# Nanobody edits against a Photobacterium DUF218 domain-containing protein

A surface that mixes charged and hydrophobic side chains makes competing demands: a binder must shield the nonpolar groups from water without burying charges that lack a partner. A largely helical site on the DUF218 domain-containing protein from Photobacterium posed this problem for a nanobody. All structures here were predicted, and each effect on binding was judged from a computed assessment of the interface rather than measured.

Target sequence: MADRLYQHAQTIWDYHVLNHNLKPADCIVVLGSNDVRVAERAAELFHLGLSSKVLFSGGVGELTQNMFDCSEAEAFASIAMSLGVPQDAILIESRSTNTGENILFSQQLFDQERINPQSILLVQKPFMERRAFATAQVYWANKNLQVTSPRLSFGDYPNEILSFPDIVNVMLGDLQRIDEYPALGYSVKQDIPLDVWHAYEQLVALGFNGHLLKK

Starting nanobody: EVQVVESGGGLVQPGGSLRLSCAASGFSFSRSRVYIGWYRQAPGNQHERVAIILSTGSAFYPDSVKGRFTISRDNAKNTGYLQMNSLKSEDTAVYYCATYVVSRNLRLYDYWGQGTQVTVSS

Folding the sequences together gives this model.
Amino acid sequence: MADRLYQHAQTIWDYHVLNHNLKPADCIVVLGSNDVRVAERAAELFHLGLSSKVLFSGGVGELTQNMFDCSEAEAFASIAMSLGVPQDAILIESRSTNTGENILFSQQLFDQERINPQSILLVQKPFMERRAFATAQVYWANKNLQVTSPRLSFGDYPNEILSFPDIVNVMLGDLQRIDEYPALGYSVKQDIPLDVWHAYEQLVALGFNGHLLKK
Amino acid sequence: EVQVVESGGGLVQPGGSLRLSCAASGFSFSRSRVYIGWYRQAPGNQHERVAIILSTGSAFYPDSVKGRFTISRDNAKNTGYLQMNSLKSEDTAVYYCATYVVSRNLRLYDYWGQGTQVTVSS
């Protein structure tokens, strides 16, 4: 018998995951986090030939500030290199602390390197795909954008570092930001179906408010 | 103390098969995030990676061995495997297993075996 809490969380997860059909891109852009499976996915995409260039973006984020000896981008790049991505295919942006900065500072790095990718394949955690994509569309309106993530189900995604409650808190915080950030110019608007709002309200009522915006 | 030990090498005729094993100790494949790679080196050449398996189970091979070599792992036995089929004389090399262990601090530690010789000769 499915837990009603779990059913609500699954509804939010399904909303966040975009399921884009992937095509080769000029650059893979990997958004840093506390989840090394994102770096594994980036290496997988490189070996599948989806790009010859991989940019890792991320300094120290809200979820990682007490975990790392180095930036998220540096940690992910090290993993990708151990998995066979050559160093000369890798760019590192290590100062960003949020999704908007991931995109903005990645563009600054492209400018510094004198490259101009026309297509970007974003890589992020599954439950953050939608906000990452919507944020990138503000800065890269002229580019062909795709997003992907580690291809695990919601049921298989919790691990020793990312618990079920951690994932739910982040998913709800990201949903709130999807709703509020377009008016601030931080991301493009995304429709939120009523059943997704209902699930959000039920989970917040159960106490999953750890990553909601302060008001 | 961490150890990685390869076994299963030997002399085989062209078209034959070998299964290499990579036994690890001092850490757990089940309790750690571990990637496993197989590399080879023929005299006068640089190391070539011939297989890698990610923690997700995805495996990758260069064109020179794709379709002939299969990497796998048994986390309960703390062991990785390389099944080598349809062997050719150019597969003759010392084969090395590398394990990559990701710590909770996202530091990557690599541990290498001493190698096992594979010789493919008529």
């Amino acid at each position: 018998m499915a837990d009603r809490l779990y059913q609500h969380a699954q509804t939010i997860w399904d909303y966040h995951v975009l399921n884009h059909n992937l095509k080769p891109a000029d650059c893979i852009v990997v958004l840093g986090s506390n989840d090394v499976r994102v770096a594994e996915r980036a290496a997988e995409l490189f070996h599948l030939g989806l790009s010859s260039k991989v940019l890792f973006s991320g300094g120290v984020g809200e979820l990682t500030q007490n975990m790392f000896d180095c930036s998220e981008a540096e940690a992910f790049a090290s993993i990708a290199m151990s998995l066979g991505v050559p160093q000369d295919a890798i760019l590192i942006e290590s100062r960003s602390t949020n999704t908007g900065e991931n995109i903005l500072f990645s563009q600054q790095l492209f400018d510094q390197e004198r490259i101009n990718p026309q297509s970007i394949l974003l890589v992020q955690k599954p439950f953050m795909e939608r906000r990452a994509f919507a944020t990138a569309q503000v800065y890269w309106a002229n580019k062909n954008l795709q997003v992907t993530s580690p291809r695990l189900s919601f049921g298989d995604y919790p691990n020793e570092i990312l618990s079920f409650p951690d994932i739910v808190n982040v998913m709800l915080g990201d949903l709130q930001r999807i709703d509020e950030y377009p008016a601030l110019g931080y991301s493009v608007k995304q429709d939120i179906p009523l059943d997704v709002w209902h699930a959000y309200e039920q989970l917040v009522a159960l106490g999953f408010n750890g990553h909601l915006l302060k008001k | 103390e961490v150890q990685v030990v390869e076994s299963g090498g030997g002399l085989v005729q062209p078209g034959g098969s070998l299964r290499l094993s990579c036994a690890a100790s001092g850490f757990s494949f089940s309790r750690s995030r571990v990637y496993i790679g197989w590399y080879r080196q023929a005299p006068g050449n640089q190391h070539e990676r011939v297989a890698i398996i990610l923690s997700t189970g995805s495996a990758f091979y260069p064109d020179s061995v794709k379709g002939r070599f299969t990497i796998s792992r048994d986390n309960a036995k703390n062991t990785g495997y390389l099944q080598m089929n349809s062997l050719k004389s150019e597969d003759t090399a010392v084969y090395y297993c590398a394990t990559y262990v990701v710590s909770r601090n996202l530091r990557l530690y690599d541990y290498w075996g001493q190698g096992t010789q594979v010789t493919v000769s008529s």

Numbering ran sequentially along each chain, not by an antibody scheme. Each mutant was built on and compared with the baseline, the best design up to that point.

## L108V

In the binder's CDR3, L108 rested against target S82 and was shortened to valine. The modelled interaction became much stronger, and the mutant became the baseline. V108 lay against target S78 and I79 instead, suggesting that a compact, branched side chain fitted this helix better. Elsewhere, binder R33 stopped packing against the like-charged target R37, and binder S55 lost its hydrogen bond to target E40.

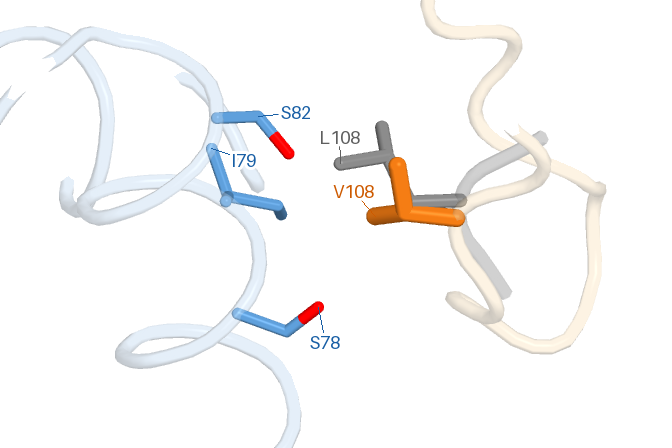
L108V is shown with the old side chain in gray, the new one in orange, and target S78, I79 and S82 in blue. Only one of the repeated predictions is pictured each time, with dashes for its possible hydrogen bonds; the text goes by what most predictions agree on, which may be fewer bonds.

## Y35N+Y100L

Two binder tyrosines were replaced together. Y35 in CDR1 had hydrogen-bonded to target E40 and packed against E40, I79 and L83, while Y100 in CDR3 had touched target S82. The pair was expected to hurt binding severely and was dropped. No reliable binding arrangement emerged. Lost aromatic packing was a plausible cause, but neither edit could be singled out.

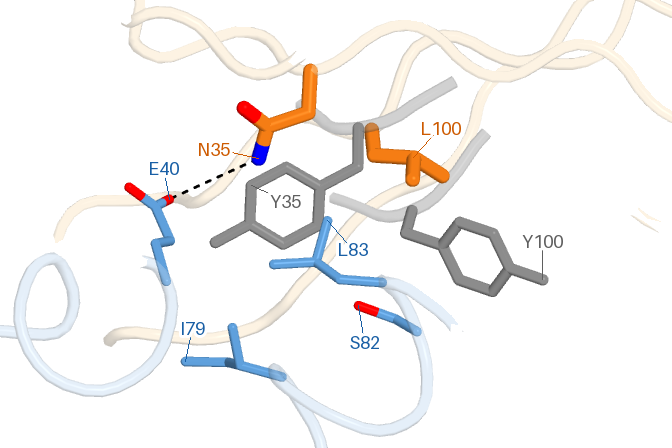
Y35N+Y100L is shown with target E40, I79, S82 and L83.

## Y35R+L54I

Arginine replaced binder Y35, the partner of target E40, I79 and L83, while isoleucine replaced L54, a CDR2 residue touching target L83. A far weaker modelled interaction resulted, and the baseline stood. The nanobody could not be placed with confidence. Arginine could in principle pair with E40, but may have covered the neighbouring hydrophobic residues poorly; altered branching at 54 may also have contributed.

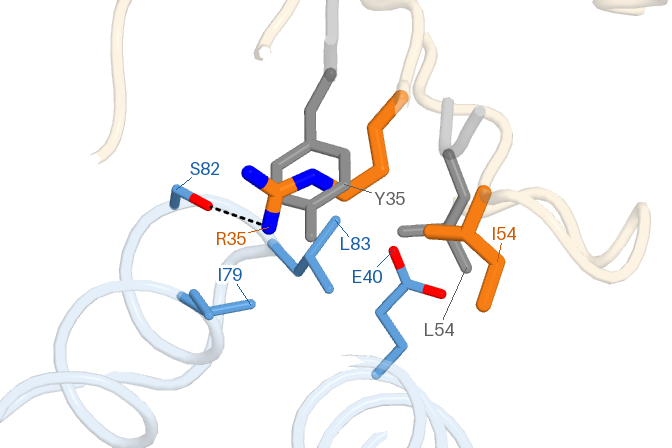
Y35R+L54I appears beside target E40, I79, S82 and L83.

## V108W

Binder V108, seated against target S78 and I79, was enlarged to tryptophan. This weakened the modelled interaction greatly, so valine stayed. The predicted complex was too uncertain to define new contacts, but the indole ring probably exceeded the space beside the helix.

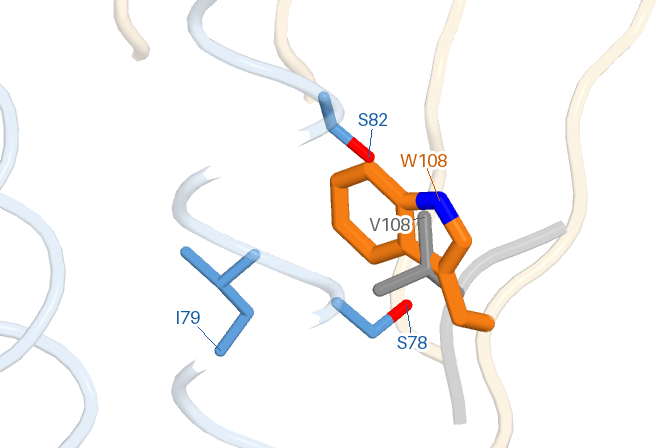
V108W is laid onto the baseline pose near target S78, I79 and S82.

## L54F

Phenylalanine was introduced at binder L54, which had contacted target L83. Predicted binding was essentially unchanged, and leucine was retained. The ring reached target A43, E44 and H47 as well as L83, and binder S55 regained its hydrogen bond to target E40. These added contacts brought no evident advantage.

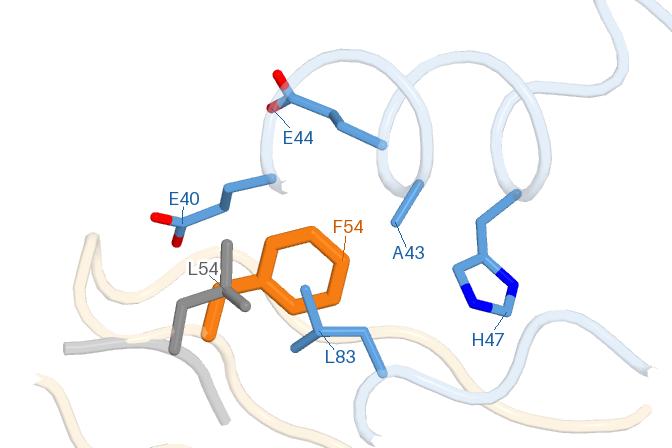
L54F is shown among target E40, A43, E44, H47 and L83.

## F60N

The binder's CDR2 residue F60, lying against target E44 and H47, was changed to asparagine. The edit was expected to hurt badly and was discarded. No dependable pose remained. A small polar amide presumably could not replace the broad surface that the ring offered to the histidine and the glutamate's carbon chain.

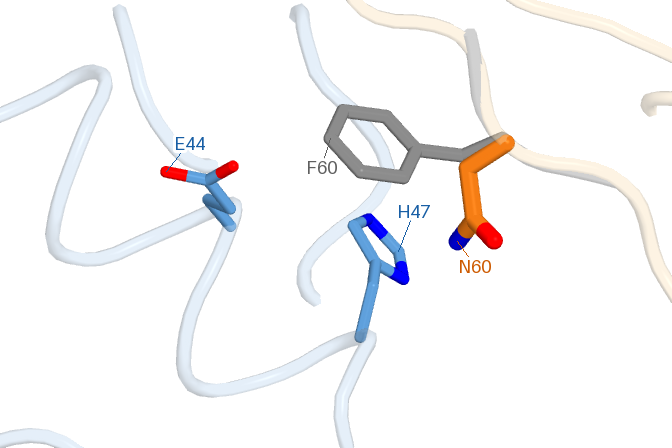
F60N is superimposed on the baseline pose with target E44 and H47.

## S58T+N105M

This mutant altered two peripheral binder residues: S58 in CDR2, which had no persistent target contact in the baseline, and N105 in CDR3, which grazed target M67 and F68. The modelled interaction grew stronger, and both edits entered the baseline. T58 brushed target E44, and M105 settled against M67 in a target loop. Added nonpolar surface at either position might have helped, though this comparison could not separate them.

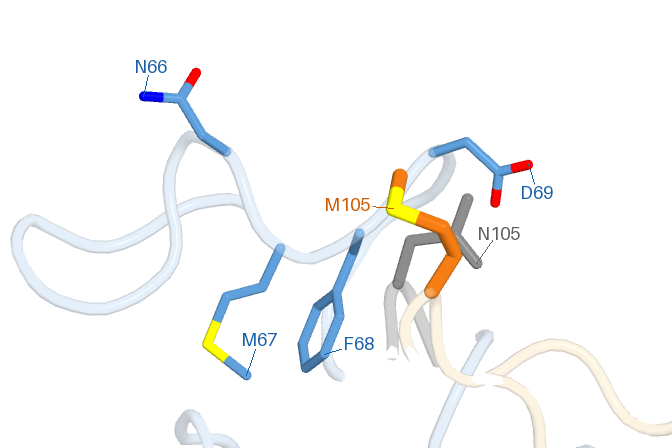
The N105M edit is shown with target N66, M67, F68 and D69.

## Y35N+Y100L with T58 and M105

The double tyrosine replacement was repeated on the updated baseline, where binder Y35 still engaged target E40, I79 and L83, and binder Y100 met target S82. Once more the modelled interaction became far weaker, and the tyrosines were kept. With no credible pose, the edits at 58 and 105 appeared unable to compensate.

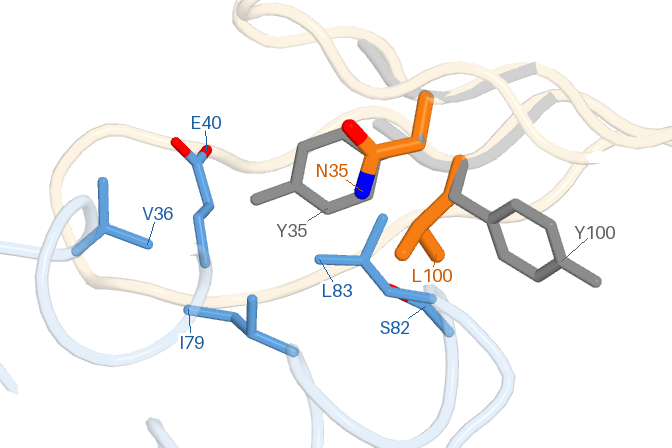
Y35N+Y100L is overlaid on the baseline pose with target V36, E40, I79, S82 and L83.

## M105N

Binder M105, in contact with target M67, was returned to asparagine while T58 remained. The modelled interaction held about steady, and the baseline kept methionine. N105 only skimmed target M67 and F68. Methionine's packing therefore seemed dispensable, pointing to S58T as the likelier source of the earlier gain, although its marginal contact did not explain why.

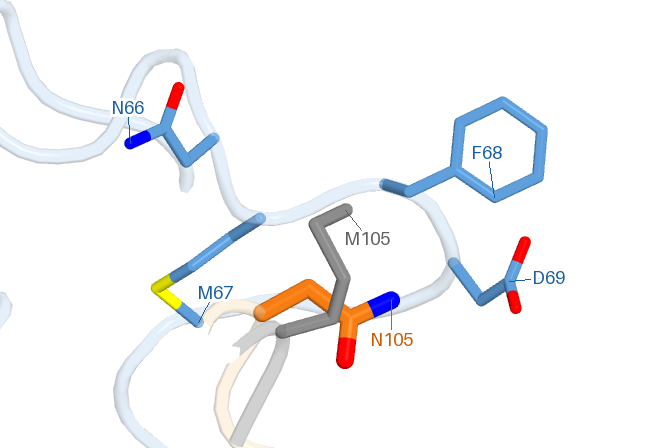
M105N appears alongside target N66, M67, F68 and D69.

## L54M

Binder L54, by now touching target E40 as well as L83, was exchanged for methionine. This edit was expected to help greatly and was carried forward. M54 met the same two residues, so the contacts alone did not account for the gain. Its flexible, unbranched chain may have followed the surface more closely than leucine or a rigid phenyl ring could.

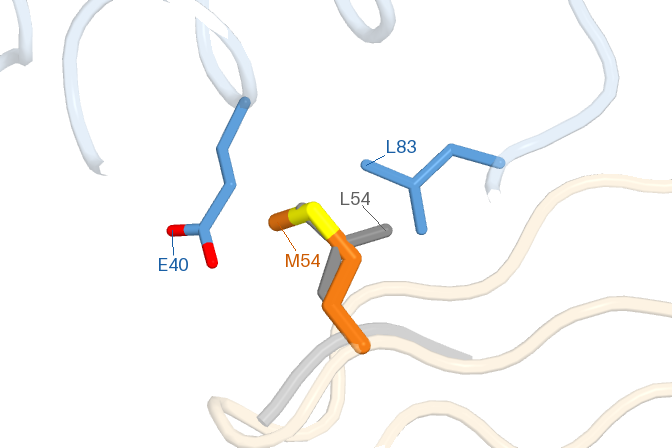
L54M is shown with target E40 and L83.

## F60T

Threonine took the place of binder F60, which had covered target E44 and H47. The modelled interaction weakened sharply, leaving the baseline unchanged. As with asparagine, the nanobody's placement became uncertain, supporting the inference that this position needed a large hydrophobic face.

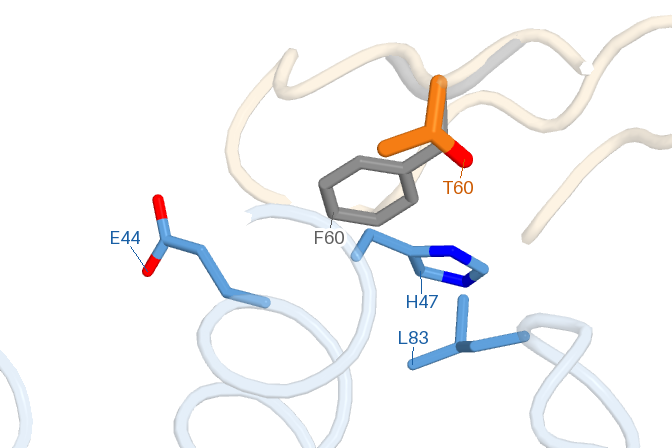
F60T is laid onto the baseline pose beside target E44, H47 and L83.

## R33E+M105N

In CDR1, binder R33 had packed against target V36 and formed a salt bridge with E40. Its charge was reversed, while binder M105, adjoining target M67, reverted to asparagine. Together the edits were expected to hurt, and neither was adopted. E33 still touched V36 but brought a negative charge close to E40; N105 lay against target M67 and F68. Because M105N alone had been neutral on an earlier baseline, trading attraction for repulsion was the likelier cause.

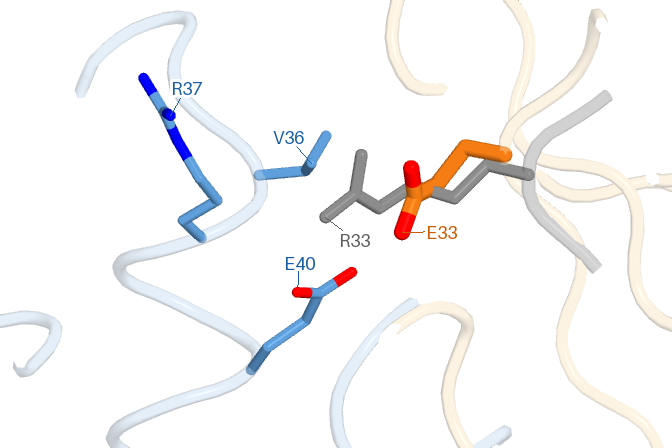
The R33E edit is shown with target V36, R37 and E40.

## M54R+F60Q

Two CDR2 residues changed together: binder M54, which met target E40 and L83, and binder F60, which met target E44 and H47. The modelled interaction was much weaker, and the mutant was set aside. It yielded no trustworthy pose. Losing F60 could have sufficed, given the earlier single edits, so arginine's own effect remained unresolved.

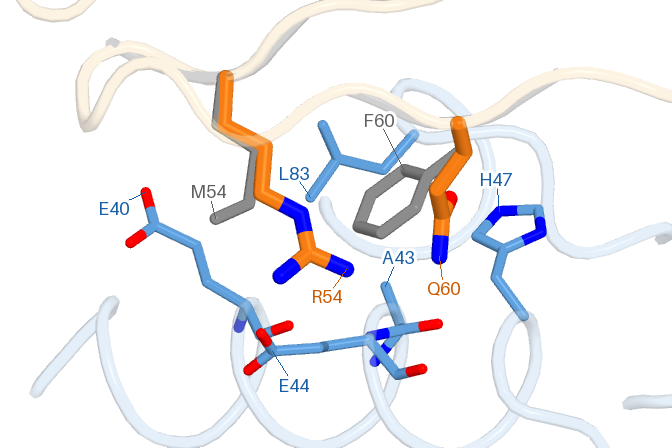
M54R+F60Q is overlaid on the baseline pose with target E40, A43, E44, H47 and L83.

## Y35T

Binder Y35, which spanned target E40, I79 and L83, was changed on its own to threonine. A large loss of predicted binding followed, and tyrosine stayed. New contacts could not be assigned reliably. Threonine retained a hydroxyl but was probably too short to reach E40 or cover the hydrophobic pair.

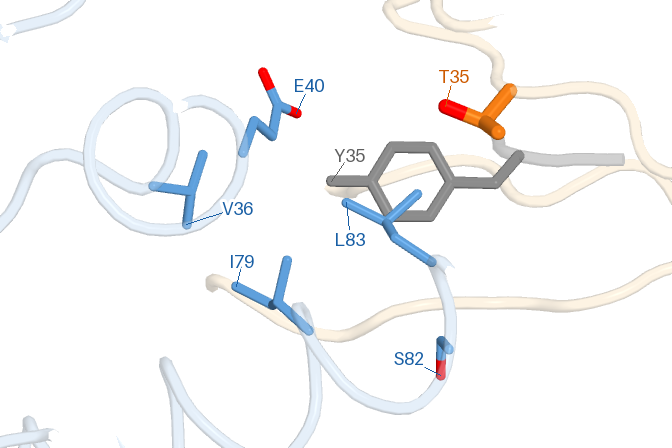
Y35T appears with target V36, E40, I79, S82 and L83.

## R33N+M54F

Asparagine replaced binder R33, which touched target V36 and paired with E40, and phenylalanine replaced binder M54, which adjoined target E40 and L83. The combination was expected to hurt considerably and was not kept. The complex had no well-defined geometry. Losing both the salt bridge and methionine's fit was a reasonable explanation, but their shares were unknown.

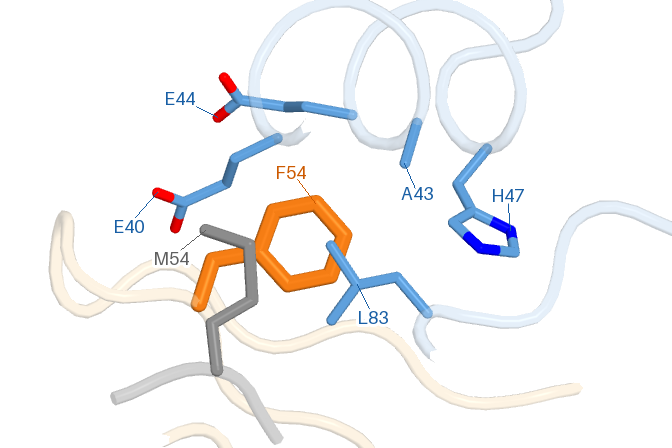
The M54F edit is shown with target E40, A43, E44, H47 and L83.

## L54M+S58T+N105M+L108V

The best design overall carried these four edits. Its interface was confidently predicted, and its modelled interaction was far stronger than that of the starting nanobody.

Final sequence: EVQVVESGGGLVQPGGSLRLSCAASGFSFSRSRVYIGWYRQAPGNQHERVAIIMSTGTAFYPDSVKGRFTISRDNAKNTGYLQMNSLKSEDTAVYYCATYVVSRMLRVYDYWGQGTQVTVSS

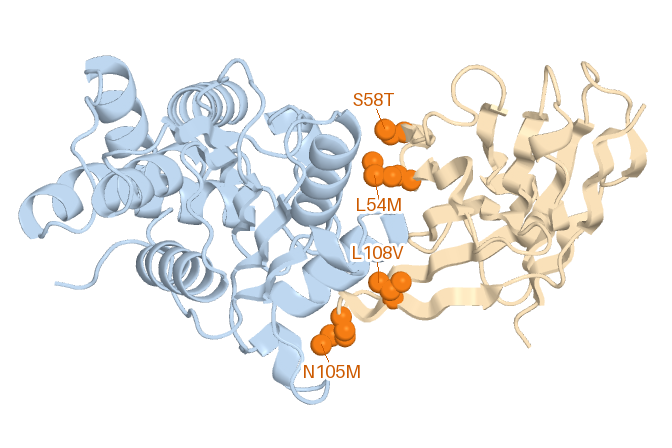
The whole final complex is shown with the target in pale blue, the binder in pale orange, and side chains differing from the start as orange spheres.

The predictions favored a binder with two aromatic anchors: Y35, bridging target E40 and the hydrophobic I79 and L83, and F60, covering target E44 and H47. Around them, they preferred flexible methionine at binder position 54, compact valine at 108 against target S78 and I79, and probably a positive charge at 33 opposite target E40. Threonine at binder position 58 appeared useful, 105 accepted methionine or asparagine, and Y100 was never tested alone. The changes to avoid, on this computed evidence, were small polar replacements for either anchor, a bulky ring at 108, and probably an acidic side chain facing target E40.